A tryptophan sat on a strand of the tail fibers protein, our target, with a phenylalanine and leucines nearby and a stretch of lysines and threonines alongside. That was the site facing an 89-residue minibinder. Every structure and every outcome here was a computed prediction, with nothing measured.

The target's sequence: MSEKIAVVYIGPKPVKKDTLTGSRTLFPRLEPVHVDSALAWQLLAFPEVWVRHEELDGVLKKQQQDEQLRQAQQEQERALAAREEAESSFVVPVNGENVDLSKLTSARLATLCEAEELNIHKDPKETADAFRIRVREAFRRRVAETEQHGGTD

The starting binder's sequence: SSSSSISVESAIDAADDLKESIGGPEIFELFQSALKNKTFTLEMAEFYKENFKKIEKNAKSADDKEDIINLIKFLEQILSNPELLKLLQ

Folding the sequences together gives this model.
Amino acid sequence: MSEKIAVVYIGPKPVKKDTLTGSRTLFPRLEPVHVDSALAWQLLAFPEVWVRHEELDGVLKKQQQDEQLRQAQQEQERALAAREEAESSFVVPVNGENVDLSKLTSARLATLCEAEELNIHKDPKETADAFRIRVREAFRRRVAETEQHGGTD
Amino acid sequence: SSSSSISVESAIDAADDLKESIGGPEIFELFQSALKNKTFTLEMAEFYKENFKKIEKNAKSADDKEDIINLIKFLEQILSNPELLKLLQ
């Protein structure tokens, strides 16, 4: 007669069948089940699925702490990516409508600048991409000035 | 002591778990059918081992990893022991 050990299933299913040892024992989630020590050692070789009952509270606290840290890191990474995407975007508001400057030729950009009374002209040595960036920054500056002044009058 | 052998019943149970948790369960159903009907060949053992290794790489749950590792161990037993393969034919 081998001694019994209390083993707990900690995975996501409501009930886990022992697929490892041949016992086919059913383990309700987070509930201790007493099994022969020989079977227990086989299950406990997978500590992300099976834990000893006395270890359960510590494992659950650790998992909660790790998940909270992971979520905080993901939020920080997402916020940084969103800021970089916003800084690199060529979409600007023109008269309440979004215009994607990356889809305009240099000739169309110059026409837009003239129509919006921006005093910006492409230099002969300037690339189309450099000109597009200058135009974007001019529109961004205009938007910032409008929002800062609250659109007075 | 050799305590790590995987039975046919345990392999069927592991495949059942994976059918419930993984979308596209057909590969596990075909695997189980071959075991139950005793139509298992050496080529099938190699095929399922390679596919189950791919599934293991993409598994998100420790549960699924445990079950798929058990299936891979079962197949490695079959591949290393012709006497076991005979029992499945």
């Amino acid at each position: 007669m081998s001694e019994k050990i209390a083993v707990v299933y900690i995975g996501p299913k409501p009930v886990k069948k022992d697929t490892l040892t041949g016992s086919r024992t059913l383990f309700p989630r987070l509930e201790p089940v007493h099994v022969d020590s020989a079977l227990a050692w086989q299950l406990l070789a997978f500590p992300e699925v099976w834990v000893r009952h006395e270890e359960l509270d510590g494992v659950l606290k650790k998992q909660q702490q790790d998940e909270q840290l992971r979520q905080a890191q993901q939020e920080q990474e997402r916020a940084l990516a969103a800021r970089e995407e916003a800084e690199s975007s060529f979409v600007v508001p023109v008269n309440g409508e979004n215009v994607d400057l990356s889809k305009l030729t240099s000739a169309r950009l110059a026409t837009l600048c003239e129509a919006e009374e921006l005093n910006i002209h492409k230099d002969p040595k300037e690339t189309a991409d450099a000109f597009r960036i200058r135009v974007r920054e001019a529109f961004r500056r205009r938007v910032a000035e409008t929002e800062q002044h609250g659109g007075t009058d | 002591s050799s305590s790590s052998s995987i039975s046919v019943e345990s392999a069927i149970d592991a495949a059942d778990d994976l059918k419930e948790s993984i979308g596209g369960p057909e590969i596990f159903e075909l695997f189980q059918s071959a075991l139950k009907n005793k139509t298992f060949t050496l080529e099938m053992a190699e095929f399922y081992k390679e596919n189950f290794k791919k599934i293991e790489k993409n598994a998100k749950s420790a549960d699924d990893k445990e079950d798929i590792i058990n299936l891979i161990k079962f197949l490695e037993q079959i591949l290393s022991n012709p006497e076991l393969l005979k029992l499945l034919q």

The tryptophan was the target's W50. From the binder's fourth helix, E66 reached it, I69 lay against the target's F46, and D63 and D67 hydrogen-bonded to the target's Y9 and T19, respectively. From the first helix, D13 and D17 met the target's lysines and arginine. Each variant carried a single substitution in the binder and was compared with the template, meaning the best design up to that point.

We begin with A14P, in the first helix, which was predicted to be strongly deleterious. The alanine had only grazed the target's T19, and with proline there was no reliable model of the complex to inspect. Proline lacks the backbone NH that a helix needs for its internal hydrogen bonds, so it probably distorted a helix that presented several contact residues.

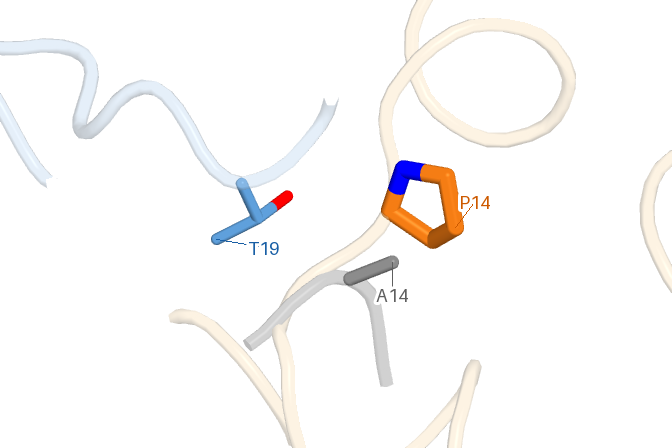
A14P beside the target's T19, with the old side chain in gray, the new one in orange and target residues in blue. Dashes in these pictures mark polar contacts in a single prediction; some don't hold up in repeat predictions, and the text doesn't count them.

E66F, in the fourth helix, was predicted to be beneficial. The glutamate had formed a salt bridge with the target's K16 and a hydrogen bond with W50, while lying against F46, V49 and W50. Phenylalanine gave up the polar bonds and packed against the target's K16, L20, F46 and W50. This largely hydrophobic patch seemed better served by a ring than by a carboxylate, which is costly to strip of water. The variant became the template.

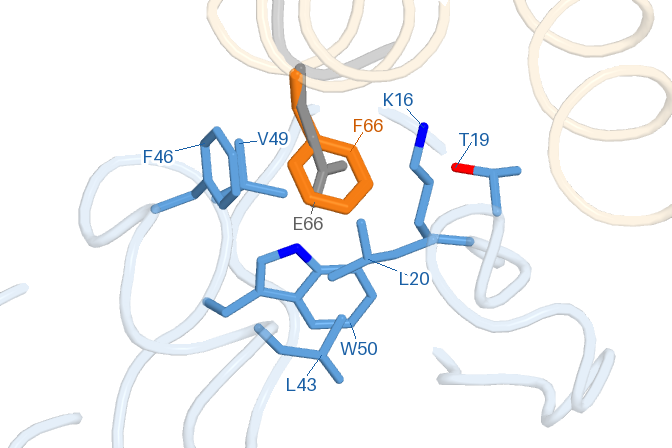
E66F among the target's K16, L20, L43, F46, V49 and W50.

One helical turn along, N70F was deleterious in the prediction. Asparagine had rested on the target's L20. The ring reached both T19 and L20, and the binder's D63 gained salt bridges to the target's K13 and K16. Added contacts did not explain a poorer result, though a bulky ring may have fitted awkwardly beside the polar threonine.

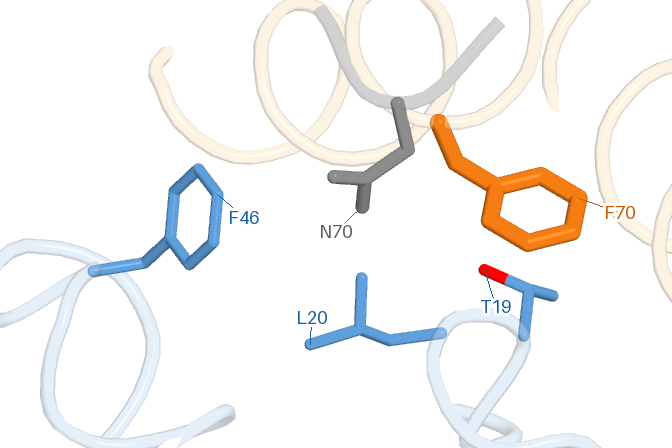
N70F with the target's T19, L20 and F46.

At the same position, N70Q was predicted to be neutral. Glutamine kept the amide and the packing against the target's L20, while a salt bridge to the target's K13 passed from the binder's D17 to D63. There was apparently room for a slightly longer amide. The template kept its asparagine.

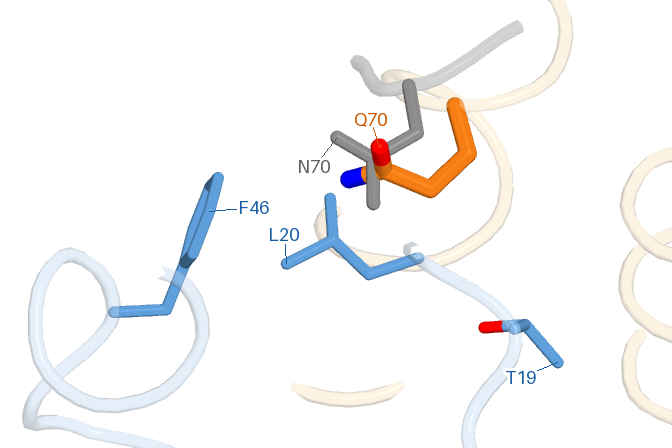
N70Q near the target's T19, L20 and F46.

For S10G, in the first helix, the prediction was beneficial. Serine had touched the target's L20 and hydrogen-bonded to the backbone of T21 and G22, whereas glycine only skimmed that loop. Now, though, the binder's S7 packed on the target's T21 and bonded to its backbone, and D17 took over from D13 in pairing with the target's K17. Removing a side chain may have let the binder settle more comfortably against the loop. G10 joined F66 in the template.

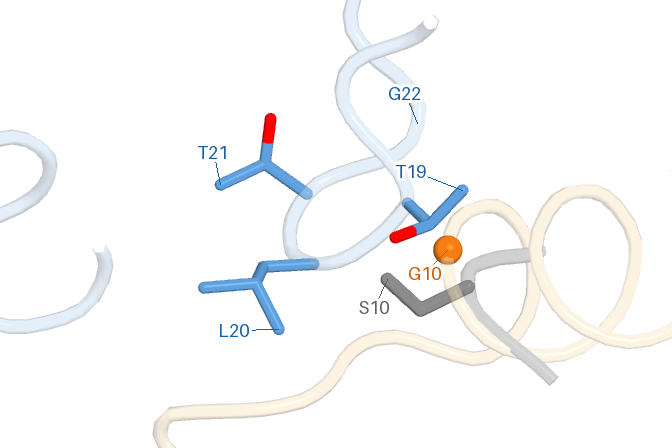
S10G along the target's loop from T19 to G22.

Q89N, at the binder's C-terminus, was computed to be neutral. Neither amide made lasting contact with the target, so shortening the side chain had little to disturb, and the template stood.

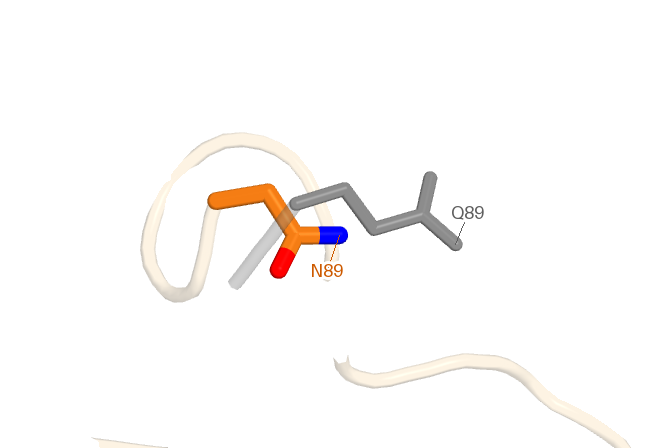
Q89N, with no target residue close enough to be drawn.

Back in the fourth helix, F66L was predicted to be severely deleterious. In this template the ring touched the target's K16, L20, L43, F46 and W50. Leucine kept L20, F46 and W50 and added V49, but lost K16 and L43, and the binder's S7 let go of the target's T21. Taken with the earlier glutamate, this suggested that hydrophobicity alone was insufficient, and that the patch favored the breadth and flat face of an aromatic ring.

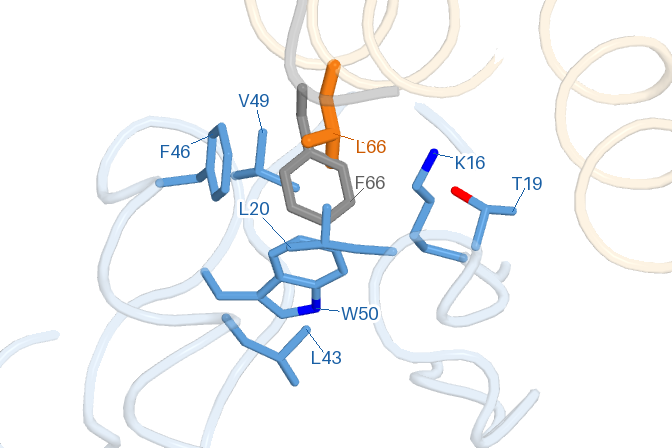
F66L surrounded by the target's K16, L20, L43, F46, V49 and W50.

Next door, D67H was neutral by prediction. Aspartate had made a salt bridge with the target's K16 and a hydrogen bond with T19. Histidine hydrogen-bonded to K16 instead and packed against both. Meanwhile the binder's D63 formed a salt bridge to that lysine, perhaps making up for the missing charge. D67 stayed in the template.

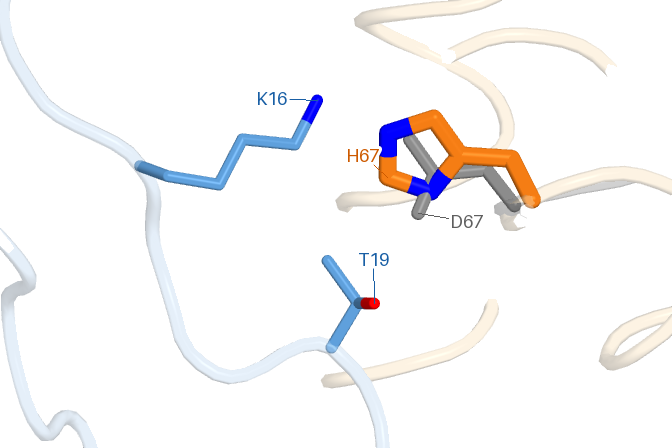
D67H facing the target's K16 and T19.

A62P, also in the fourth helix, was predicted to be beneficial. Alanine and proline both packed against the target's E48, so the local contacts explained little. Farther off, the binder's S7 gained a hydrogen bond to the backbone of the target's L20, and D17 lost its salt bridge to the target's K13. Proline can suit the opening turn of a helix, where its missing NH is not needed, and it may have stiffened the backbone here in that way. The template now carried G10, P62 and F66.

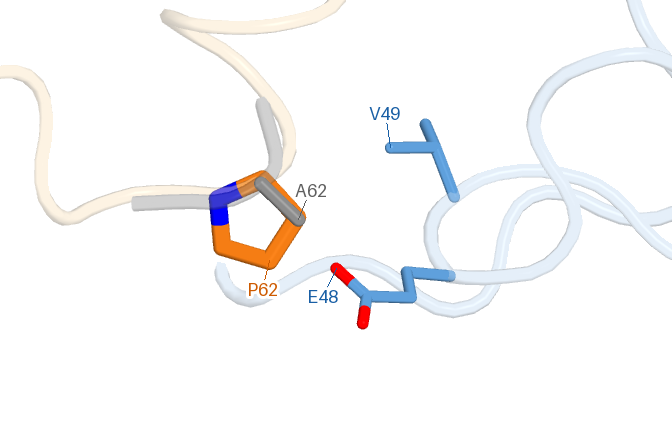
A62P next to the target's E48 and V49.

The prediction for N70S was deleterious. Asparagine by now lay against the target's L20 and F46. Serine kept L20 and hydrogen-bonded to both the side chain and backbone of T19, but no longer reached F46. The binder's I6 and S7 also lost their hold on the target's L20. With phenylalanine disfavored and glutamine tolerated, a medium-sized amide seemed the best fit at this position.

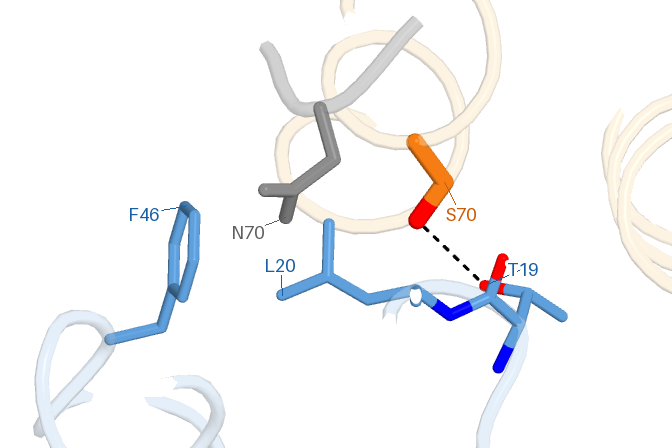
N70S with the target's T19, L20 and F46.

D16E, in the first helix, was predicted to be neutral. Aspartate had just brushed the target's K17, and glutamate made no consistent contact. The substitution preserved the negative charge at the fringe of the site, and it was not carried forward.

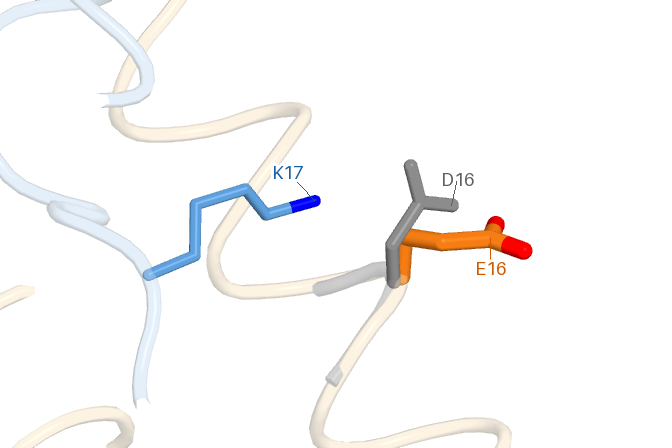
D16E near the target's K17.

With I68L, in the fourth helix, the computed effect was neutral. Although its neighbors D67 and I69 touched the target, neither isoleucine nor leucine did so steadily. The helix apparently accepted either isomer, and the template was unchanged.

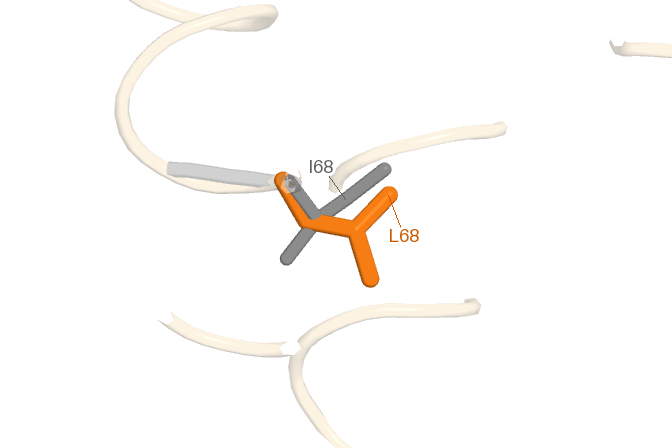
I68L, with no target residue within drawing range.

A11Q, in the first helix, was predicted to be deleterious. Alanine had lain at the edge of the target's T19, and glutamine made only glancing contact with T19 and L20. At the same time, the binder's I6 stopped packing on the target's L20, and S7 lost its hydrogen bonds to that residue's backbone. The longer side chain may have held the binder away from the loop, much as removing one at position 10 seemed to ease the approach.

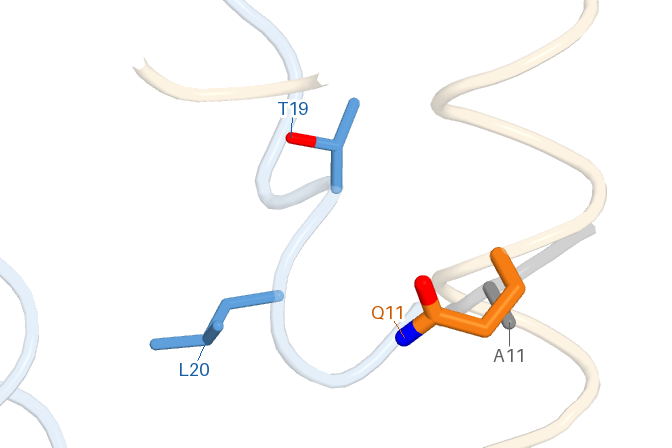
A11Q beside the target's T19 and L20.

Returning to position 16, D16N came out as deleterious in the prediction. Aspartate's faint contact with the target's K17 disappeared, and the binder's I6 and S7 again lost the target's L20. The local contacts hardly accounted for that. Since glutamate had been tolerated without any steady contact, the negative charge may have mattered at a distance, opposite a lysine-rich surface.

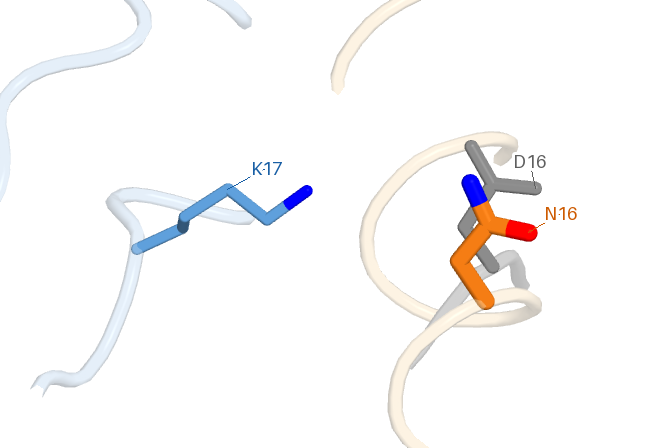
D16N near the target's K17.

P62R was predicted to be deleterious. Arginine kept proline's packing on the target's E48 and added hydrogen bonds to the backbone of the target's I10 and E48, though no salt bridge. The grip of the binder's I6 and S7 on the target's L20 slipped once more. Because proline had also outdone alanine, backbone rigidity plausibly counted for more here than the bonds a long, flexible side chain could offer.

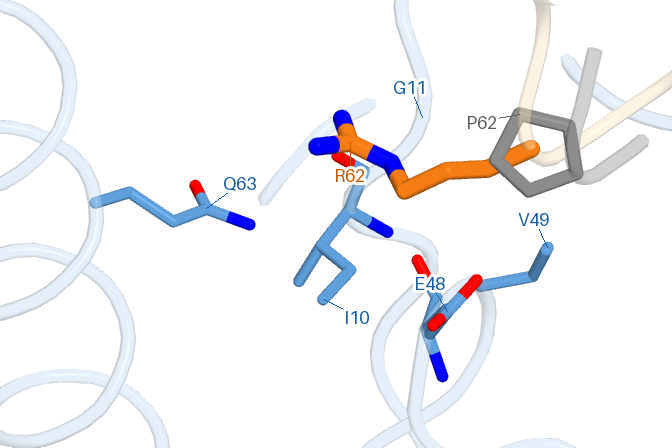
P62R with the target's I10, G11, E48, V49 and Q63.

In the binder's N-terminal loop, I6V was neutral as modelled. Valine packed on the target's L20 just as isoleucine had, and the binder's D17 regained its salt bridge to the target's K13. A slightly smaller branched side chain seemed sufficient, but the template retained I6.

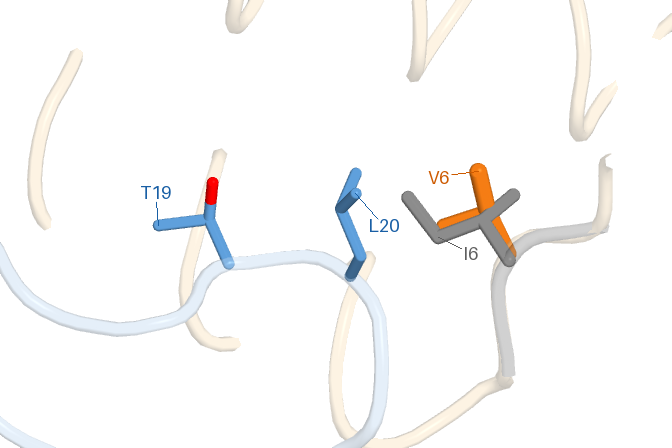
I6V alongside the target's T19 and L20.

D17T, in the first helix, was predicted to be neutral. Aspartate had formed salt bridges with the target's K16 and K17, while threonine only lightly touched K13, K16 and T19. Salt bridges exposed to water often contribute little, which might be why these were dispensable, although the contacts left unexplained why charge seemed to matter next door. The aspartate remained.

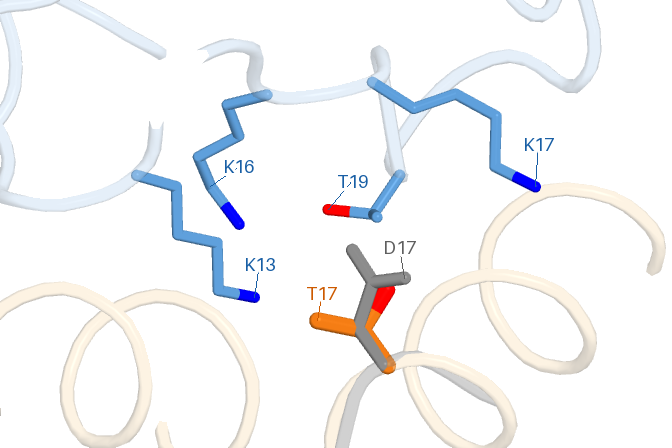
D17T facing the target's K13, K16, K17 and T19.

For S5T, in the N-terminal loop, the predicted effect was neutral. The serine's backbone had hydrogen-bonded to the target's Q42, and threonine made only marginal contact there. That peripheral bond apparently carried little weight, and the template kept S5.

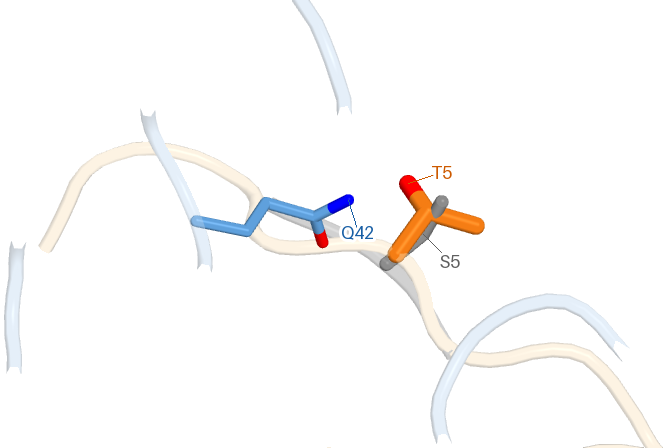
S5T next to the target's Q42.

The best design overall therefore combined E66F, S10G and A62P. It was predicted to be a large improvement on the starting binder, and its interface was modelled with confidence.

Its sequence: SSSSSISVEGAIDAADDLKESIGGPEIFELFQSALKNKTFTLEMAEFYKENFKKIEKNAKSPDDKFDIINLIKFLEQILSNPELLKLLQ

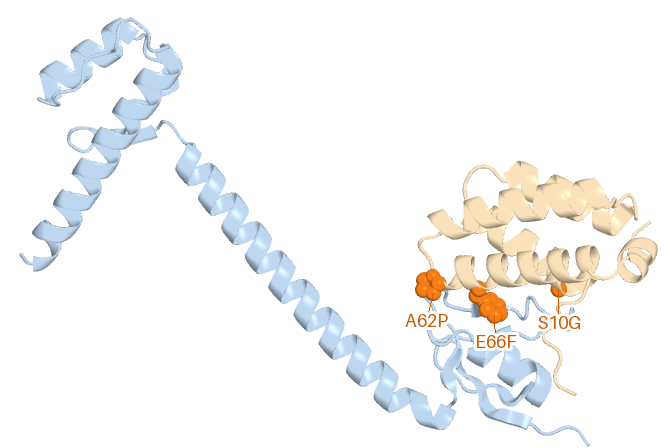
The whole final complex, with the target in pale blue, the binder in pale orange and the side chains that differ from the start as orange spheres.

So what did this target want from a binder? The predictions favored, above all, an aromatic ring at binder position 66, spanning the target's K16, L20, L43, F46 and W50. Beside it, the binder's I69 covered the target's F46, and position 70 did best with an amide. They also favored glycine at binder position 10 and alanine at 11, opposite the target's loop from T19 to G22. A branched hydrophobic residue at 6 packed on the target's L20 while the binder's S7 bonded to the loop's backbone, an arrangement lost in several deleterious variants.

Around that core, the predictions favored proline at binder position 62 and an acid at 16. The binder's D13 and D63 held the target's R24 and Y9, respectively, but were never substituted, and the individual charges at 17 and 67 appeared replaceable. The things to avoid, by these predictions, were proline at 14, leucine or glutamate at 66, phenylalanine or serine at 70, glutamine at 11, asparagine at 16 and arginine at 62. Extra hydrogen bonds did not by themselves make a design better, and the predicted gains seemed to come from filling the hydrophobic patch, making room for the target's loop and steadying the binder's backbone.